User: The target is the archaeal UPF0235 protein DWC01_06630: MDLGRCLTSTLDGAVVLDVEVQPGSTRQGVTGYNKWRSRLCVAVRVEAKQGQANQALVHVLAAQFGIKVAQIEVSTGHRSKQKSLRITASTHTELLERMRVLVEAVQ

The starting design is an 84-residue minibinder: SDEERKKLINDTKKAIDNIRDTVDKIRDTIDFYEDLLEKHGGKLSEETKKKIEEAIKALDELAQALAVIVNQLIALLAALKAMQ

Folding the sequences together gives this model.
Amino acid sequence: MDLGRCLTSTLDGAVVLDVEVQPGSTRQGVTGYNKWRSRLCVAVRVEAKQGQANQALVHVLAAQFGIKVAQIEVSTGHRSKQKSLRITASTHTELLERMRVLVEAVQ
Amino acid sequence: SDEERKKLINDTKKAIDNIRDTVDKIRDTIDFYEDLLEKHGGKLSEETKKKIEEAIKALDELAQALAVIVNQLIALLAALKAMQ
């Protein structure tokens, strides 16, 4: 299982999550895992406009991870479909397990 | 000193911005090769497509590593500001 390759702990206890975002989708939420790129696949309904996709991404993942919006932010890739998120609410282990549940539910 | 701490804060912010710019350029390069595969993949040998896919993977691995470095620097910046 390569799912853990999209998660990296930081020295201050935060976790970096690497994602690939599909905006303008009929689906919203985790849609799978890109094993080749080691990125969690996430779809959002909003179109890729100035910060709207980033805002939607944060809200969708906060809901699916059961954390507050304030505890998750885009840290790199603001203009790209490949983004990295900084998450301060959960441990690496908790996020990995939640991601496994979400990915398995859509496969 | 406070002056040394202020300089380190500013230098750390500049490093974060510079690395973010580098990540953006890497992702632009990835986008170029993905577009090449999508629009011209039928004209490429399987060996050439594989080499392009390997390059994309290597570039994305680099971008992921740099994203981690950005986040370590963000943590450092927060620590430096808390000392003020």
């Amino acid at each position: 299982m390569d799912l853990g390759r999209c998660l990296t702990s930081t020295l201050d206890g935060a976790v970096v999550l690497d994602v690939e975002v599909q905006p303008g989708s009929t689906r919203q939420g985790v849609t799978g895992y890109n094993k080749w790129r080691s990125r969690l696949c996430v779809a959002v309904r909003v179109e890729a406009k100035q910060g709207q996709a980033n805002q939607a991404l944060v809200h969708v993942l906060a809901a699916q991870f059961g954390i507050k919006v304030a505890q998750i932010e885009v840290s790199t890739g603001h203009r790209s479909k490949q983004k990295s998120l900084r998450i301060t609410a959960s441990t690496h282990t908790e996020l990995l397990e939640r991601m496994r549940v979400l990915v398995e539910a859509v496969q | 000193s406070d002056e040394e701490r202020k300089k380190l804060i500013n230098d750390t912010k500049k490093a974060i911005d510079n690395i973010r710019d580098t990540v953006d350029k890497i992702r632009d390069t990835i986008d170029f090769y993905e577009d090449l595969l999508e629009k011209h993949g039928g004209k490429l040998s399987e060996e050439t497509k594989k080499k392009i896919e390997e390059a994309i993977k290597a570039l994305d691995e680099l971008a992921q590593a740099l994203a981690v470095i950005v986040n370590q620097l963000i943590a450092l910046l927060a620590a430096l500001k808390a000392m003020q």

Where does it sit?

Advisor: Two binder helices lie across the target's strands and loops. Helix 1 meets target S75, R79, S80 and Q82, and reaches R37. Helix 2 runs from target W36, R37 and R39, past D18 and T76, to V16, R86 and the stretch from T10 to D12. All structures here, and all verdicts on whether binding rises, falls or holds, are computed rather than measured.

User: Binder D31, in helix 1, has no steady target contact. What does D31->T do?

Advisor: It is predicted to be strongly deleterious, leaving no reliable binding pose. The contacts do not explain why. The starting design remains the current lead.

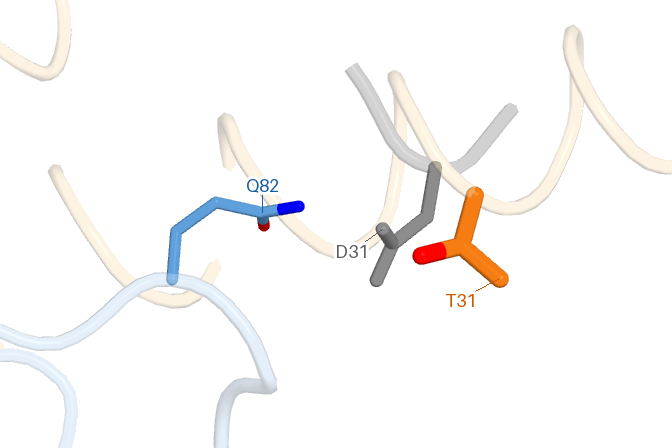
D31->T near target Q82, with the old side chain gray, the new one orange and target residues blue. Dashes in these pictures mark polar contacts in a single prediction; some don't hold up in repeat predictions, and the text doesn't count them.

User: Binder Q64, in helix 2, rests on target D18 and R39 and hydrogen-bonds to the backbone of R37 and S38. What about Q64->K?

Advisor: This is a better predicted binder and becomes the current lead. Lysine keeps those contacts except the S38 bond. Its positive charge may complement target D18.

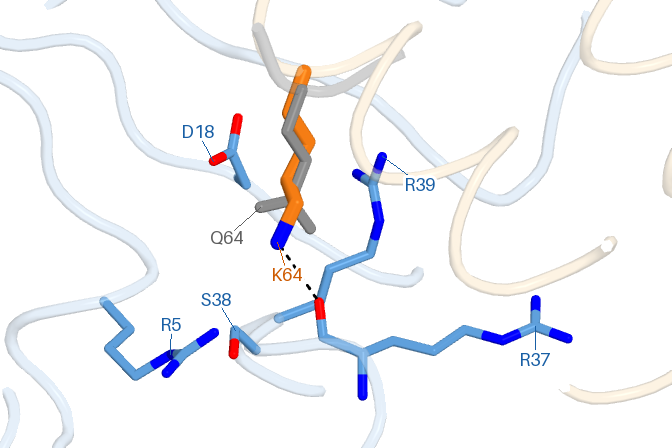
Q64->K with target D18, R37, S38 and R39.

User: Binder N71, in helix 2, lies against target V16 and R86, and its backbone hydrogen-bonds to R86. How does N71->Q fare?

Advisor: The calculation disfavors it. Glutamine touches the same residues, but elsewhere binder R20, D24 and V70 lose contacts with target S75, R79 and T76, respectively. The extra methylene may shift the binder.

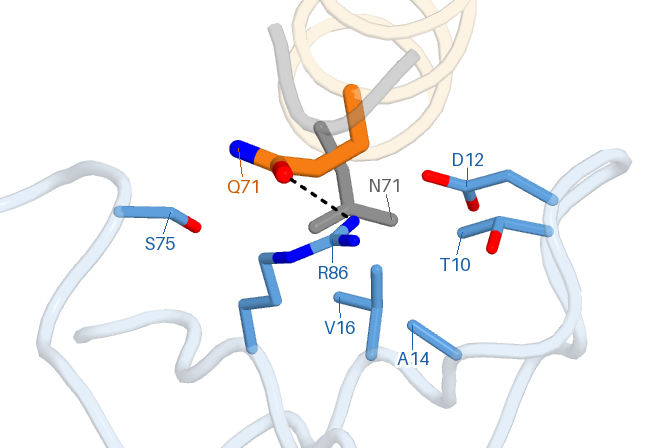
N71->Q with target V16, S75 and R86.

User: What about I30->S with K64->E? Binder I30 has no steady contact, while K64 meets target D18, R37 and R39.

Advisor: The design is a far poorer predicted binder, with no dependable placement. Glutamate could repel target D18, and serine could weaken the binder's fold, but their effects cannot be separated.

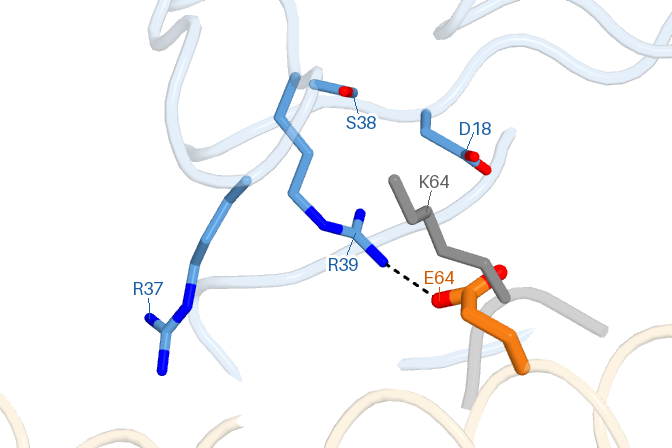
K64->E with target D18, R37, S38 and R39.

User: And N71->H, at the position against target V16 and R86?

Advisor: It is strongly disfavored by the calculation. No convincing complex emerges, perhaps because the ring is too bulky for the space asparagine occupies.

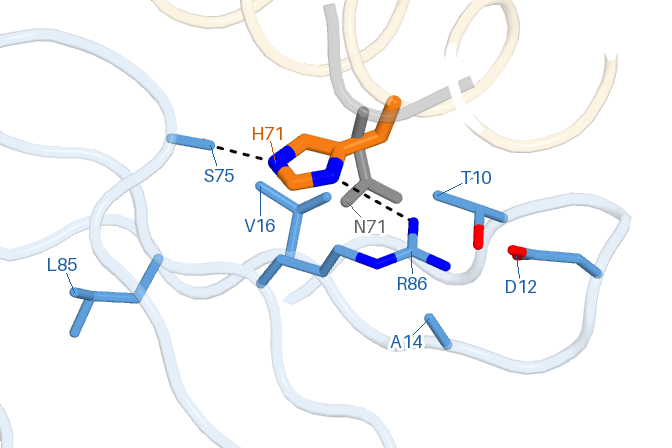
N71->H with target V16, S75 and R86.

User: Binder R27, in helix 1, touches target S80 and hydrogen-bonds to Q82, while binder Q72, in helix 2, touches T10. What do R27->K and Q72->N do together?

Advisor: They are predicted to be beneficial, and both enter the current lead. K27 stays against target S80 and Q82 without the hydrogen bond. N72 touches target L11 and bonds to its backbone. The shorter amide may suit that loop, though neither mutation can be credited alone.

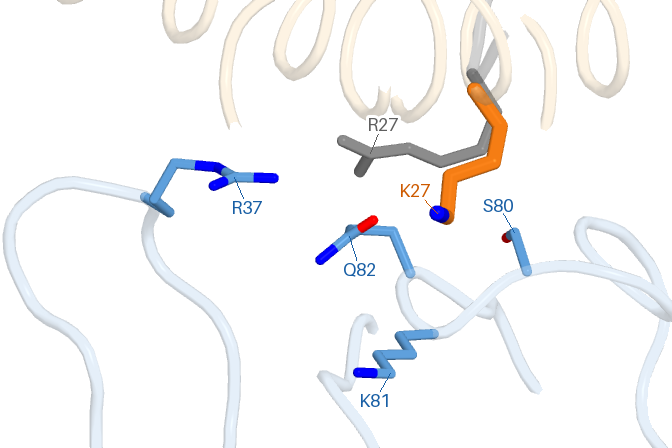
R27->K with target S80, K81 and Q82.

User: Binder K27 now rests on target S80 and Q82. What follows from K27->L?

Advisor: A far better predicted binder, which becomes the current lead. Leucine touches the same two residues. The gain may come from removing a positive charge that faces an arginine-rich target surface.

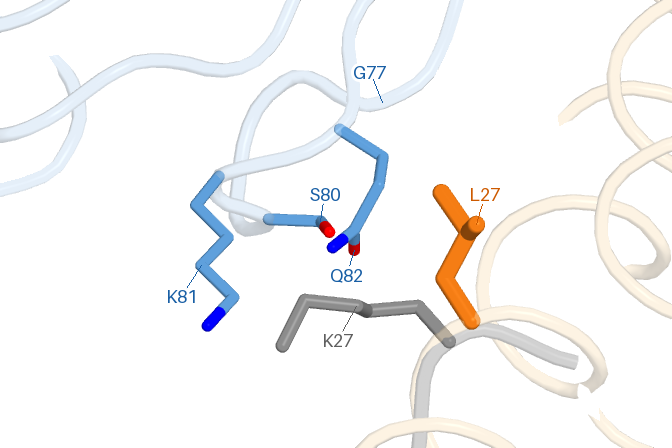
K27->L with target G77, S80, K81 and Q82.

User: Binder E34, in helix 1, forms salt bridges with target R37 and K81, as D60, in helix 2, does with R37 and R39. What about E34->D with D60->S?

Advisor: The pair is disfavored by the calculation. D34 keeps only the R37 bridge, and S60 merely grazes the target. Lost charge pairing is a likely cause, though each mutation's share is unclear.

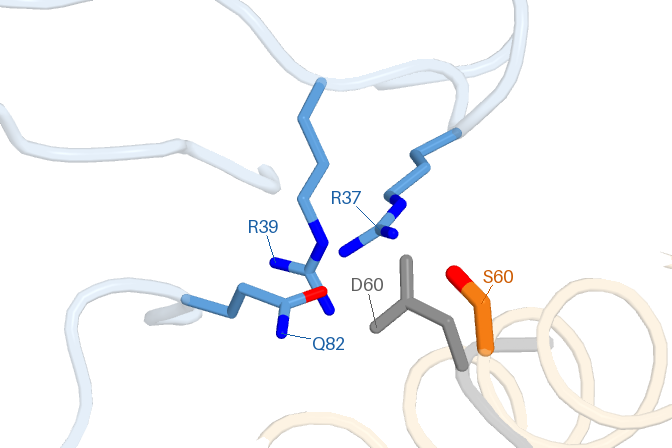
D60->S with target R37, R39 and Q82.

User: What if D60->A alone replaces that partner of target R37 and R39?

Advisor: That is predicted to be strongly deleterious. Alanine makes neither salt bridge, and binder K57 also loses its hold on target W36. The carboxylate probably anchors this part of helix 2.

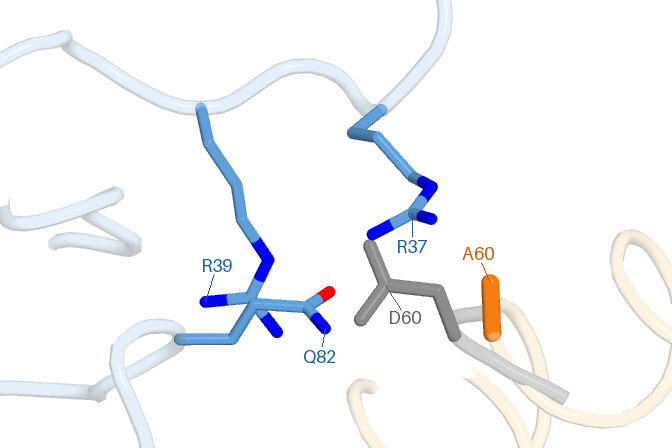
D60->A with target R37, R39 and Q82.

User: Binder K64 meets target D18, R37 and R39. In the current lead, N71 touches target V16 and hydrogen-bonds to S75 and R86. How do K64->N and N71->D fare?

Advisor: The calculation strongly disfavors them and finds no trustworthy pose. The pair removes a positive charge near target D18 and a hydrogen-bond donor near S75, and either loss could matter.

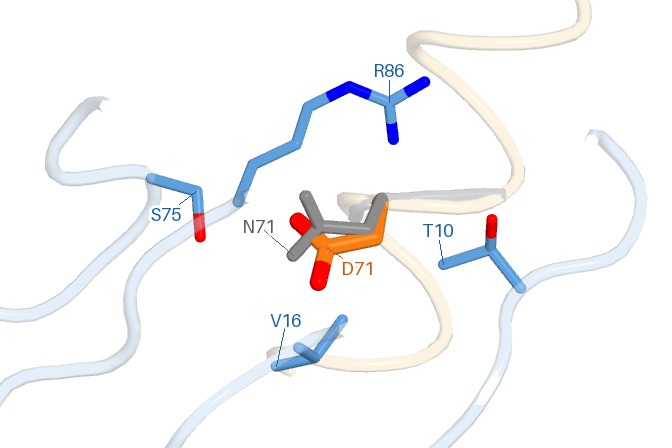
N71->D, laid onto the earlier design's pose, with target T10, V16, S75 and R86.

User: What about E34->H with N71->Q? The old residues bridge to target R37 and K81, and bond to S75 and R86, respectively.

Advisor: This is a poorer predicted binder. H34 trades two salt bridges for a hydrogen bond to R37. Q71 still bonds to S75 and R86, but binder R20 and V70 lose contacts as they did with N71->Q alone, suggesting the same displacement.

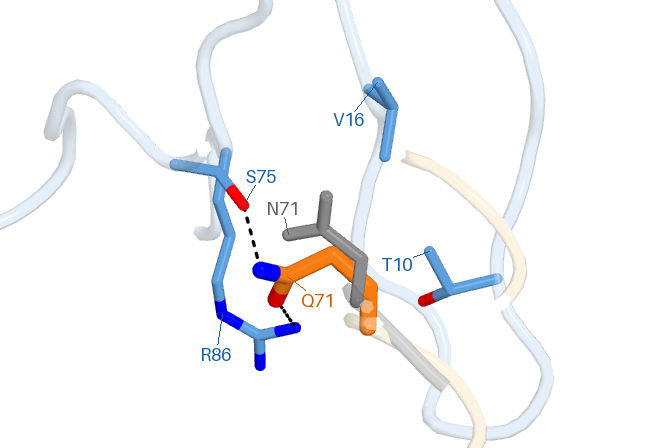
N71->Q with target T10, V16, S75 and R86.

User: Binder K25, in helix 1, only brushes target R79, and E53, in helix 2, only brushes W36. What do K25->E and E53->A do?

Advisor: They are predicted to be neutral, so the current lead stands. E25 still hardly reaches R79, and A53 has no steady contact. Both positions seem peripheral.

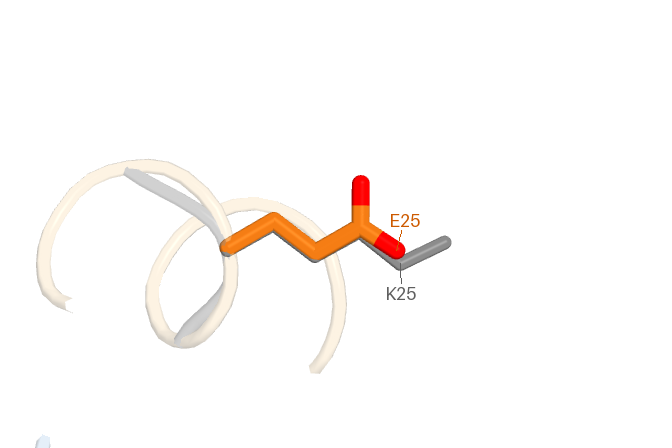
K25->E, with no target residue close enough to be drawn.

User: How does D60->E fare, where aspartate pairs with target R37 and R39?

Advisor: It gives a much poorer predicted binder. Glutamate touches both arginines but bridges only to R39, and binder K64 now sits close to that arginine's like charge. Side-chain length appears to matter along with charge.

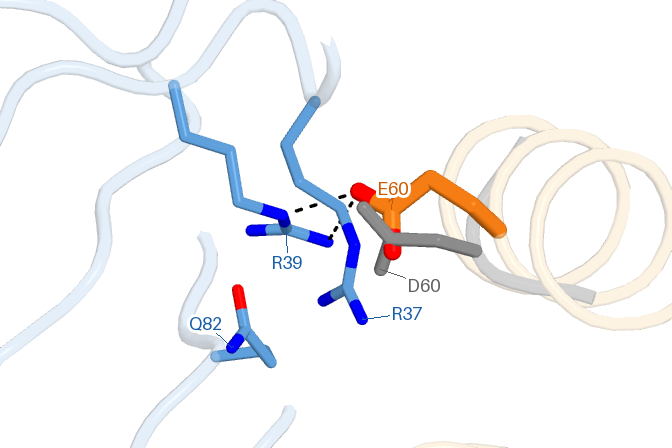
D60->E with target R37, R39 and Q82.

User: Binder E53 grazes target W36, and A75, further along helix 2, rests on D12. What about E53->R with A75->E?

Advisor: Predicted binding is about the same, and neither is kept. R53 still grazes W36. E75 gains a salt bridge to target R86 and hydrogen bonds to T10 and the D12 backbone, but repulsion from D12 and the loss of binder I74's contact with R86 may offset them.

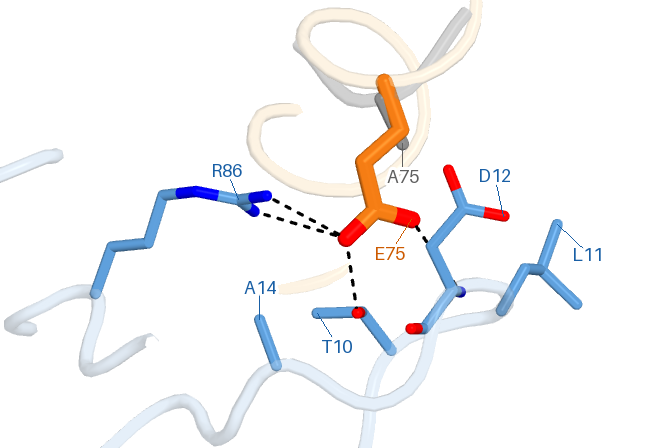
A75->E with target T10, D12 and R86.

User: And E34->L, at the residue bridging target R37 and K81?

Advisor: The calculation is indifferent, so E34 stays. Leucine lies against target W36, as do binder E53 and I56 in this design. Packing around the tryptophan may make up for the lost salt bridges.

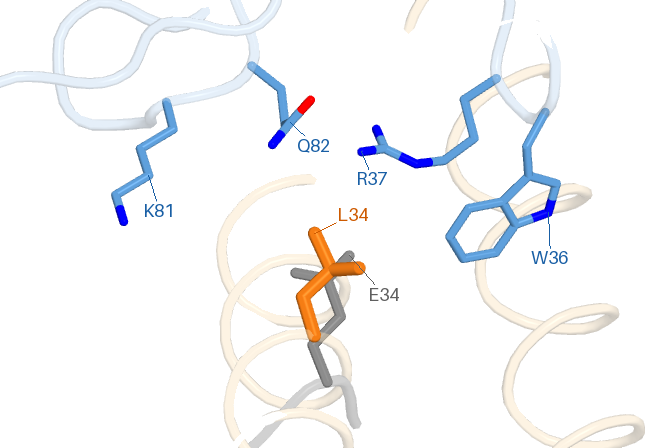
E34->L with target W36, R37 and K81.

User: Binder D60 pairs with target R37 and R39, and N71 bonds to S75 and R86. What do D60->R and N71->K do?

Advisor: Together they are predicted to be highly deleterious, and the binder has no reliable placement. Each puts a long, positive side chain beside target arginine, so repulsion or crowding is plausible at either site.

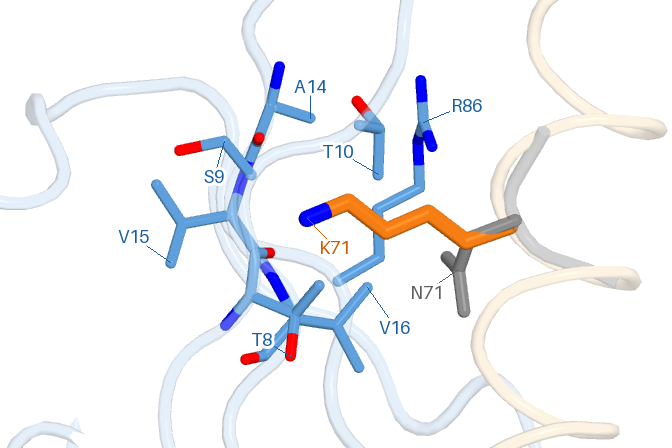
N71->K, laid onto the earlier design's pose, with target T10, V16 and R86.

User: Binder D28, in helix 1, forms a salt bridge with target R79, while I56, in helix 2, scarcely reaches R37. What about D28->H with I56->V?

Advisor: The pair is predicted to be neutral and is not carried forward. H28 has no steady contact, and V56 remains marginal. The D28 bridge seems dispensable, perhaps because binder D24 also pairs with R79.

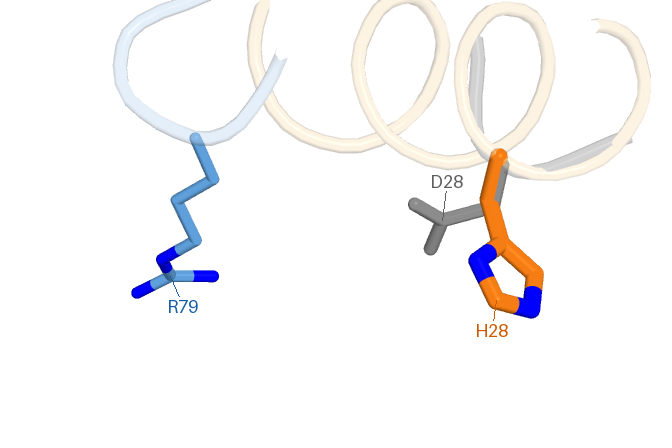
D28->H with target R79.

User: Binder L27 lies against target S80 and Q82. How does L27->S compare?

Advisor: It is a comparable predicted binder, and L27 stays. Serine hydrogen-bonds to Q82, and neighboring binder residues gain contacts with target T76, H78 and S80, although D60 loses its R37 bridge. Since leucine and serine both serve, lacking a positive charge probably matters more here than being hydrophobic.

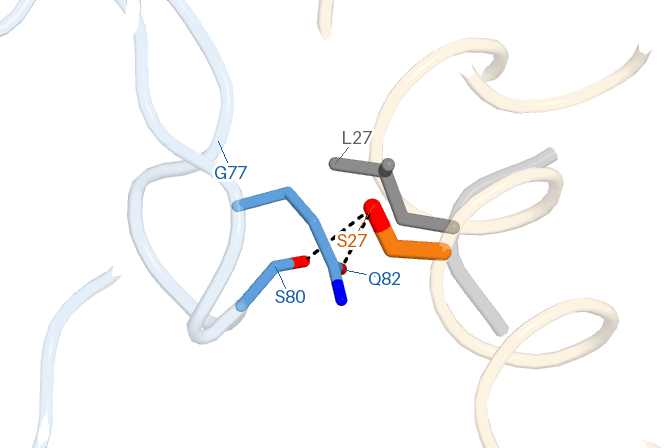
L27->S with target G77, S80 and Q82.

User: Which design ranks highest overall?

Advisor: The one carrying R27->L, Q64->K and Q72->N relative to the start. It is a far better predicted binder than the starting design, with a confidently modelled interface.

Its sequence is: SDEERKKLINDTKKAIDNIRDTVDKILDTIDFYEDLLEKHGGKLSEETKKKIEEAIKALDELAKALAVIVNNLIALLAALKAMQ

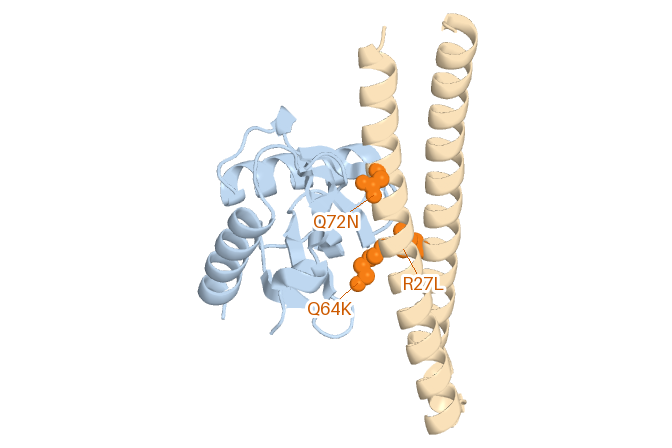
The final complex, with the target pale blue, the binder pale orange and side chains that differ from the start as orange spheres.

User: What does this target want from a binder?

Advisor: The predictions favor two short, polar residues on helix 2: aspartate at 60, against target R37 and R39, and asparagine at 71, against V16, S75 and R86. Every design that replaces either ranks lower, even with just one extra methylene. They also favor lysine at 64, beside target D18, and an uncharged residue at 27, such as leucine or serine, beside Q82. Asparagine at 72, by target L11, is favored only as part of a pair.

Binder positions 25, 28, 53, 56 and 75 tolerate the paired mutations tried, and 34 accepts either glutamate for salt bridges or leucine for packing. The predictions argue against a positive charge at 27, removing or lengthening the acid at 60, and enlarging 71. An acid at 64 is also suspect, though it appears only alongside another mutation.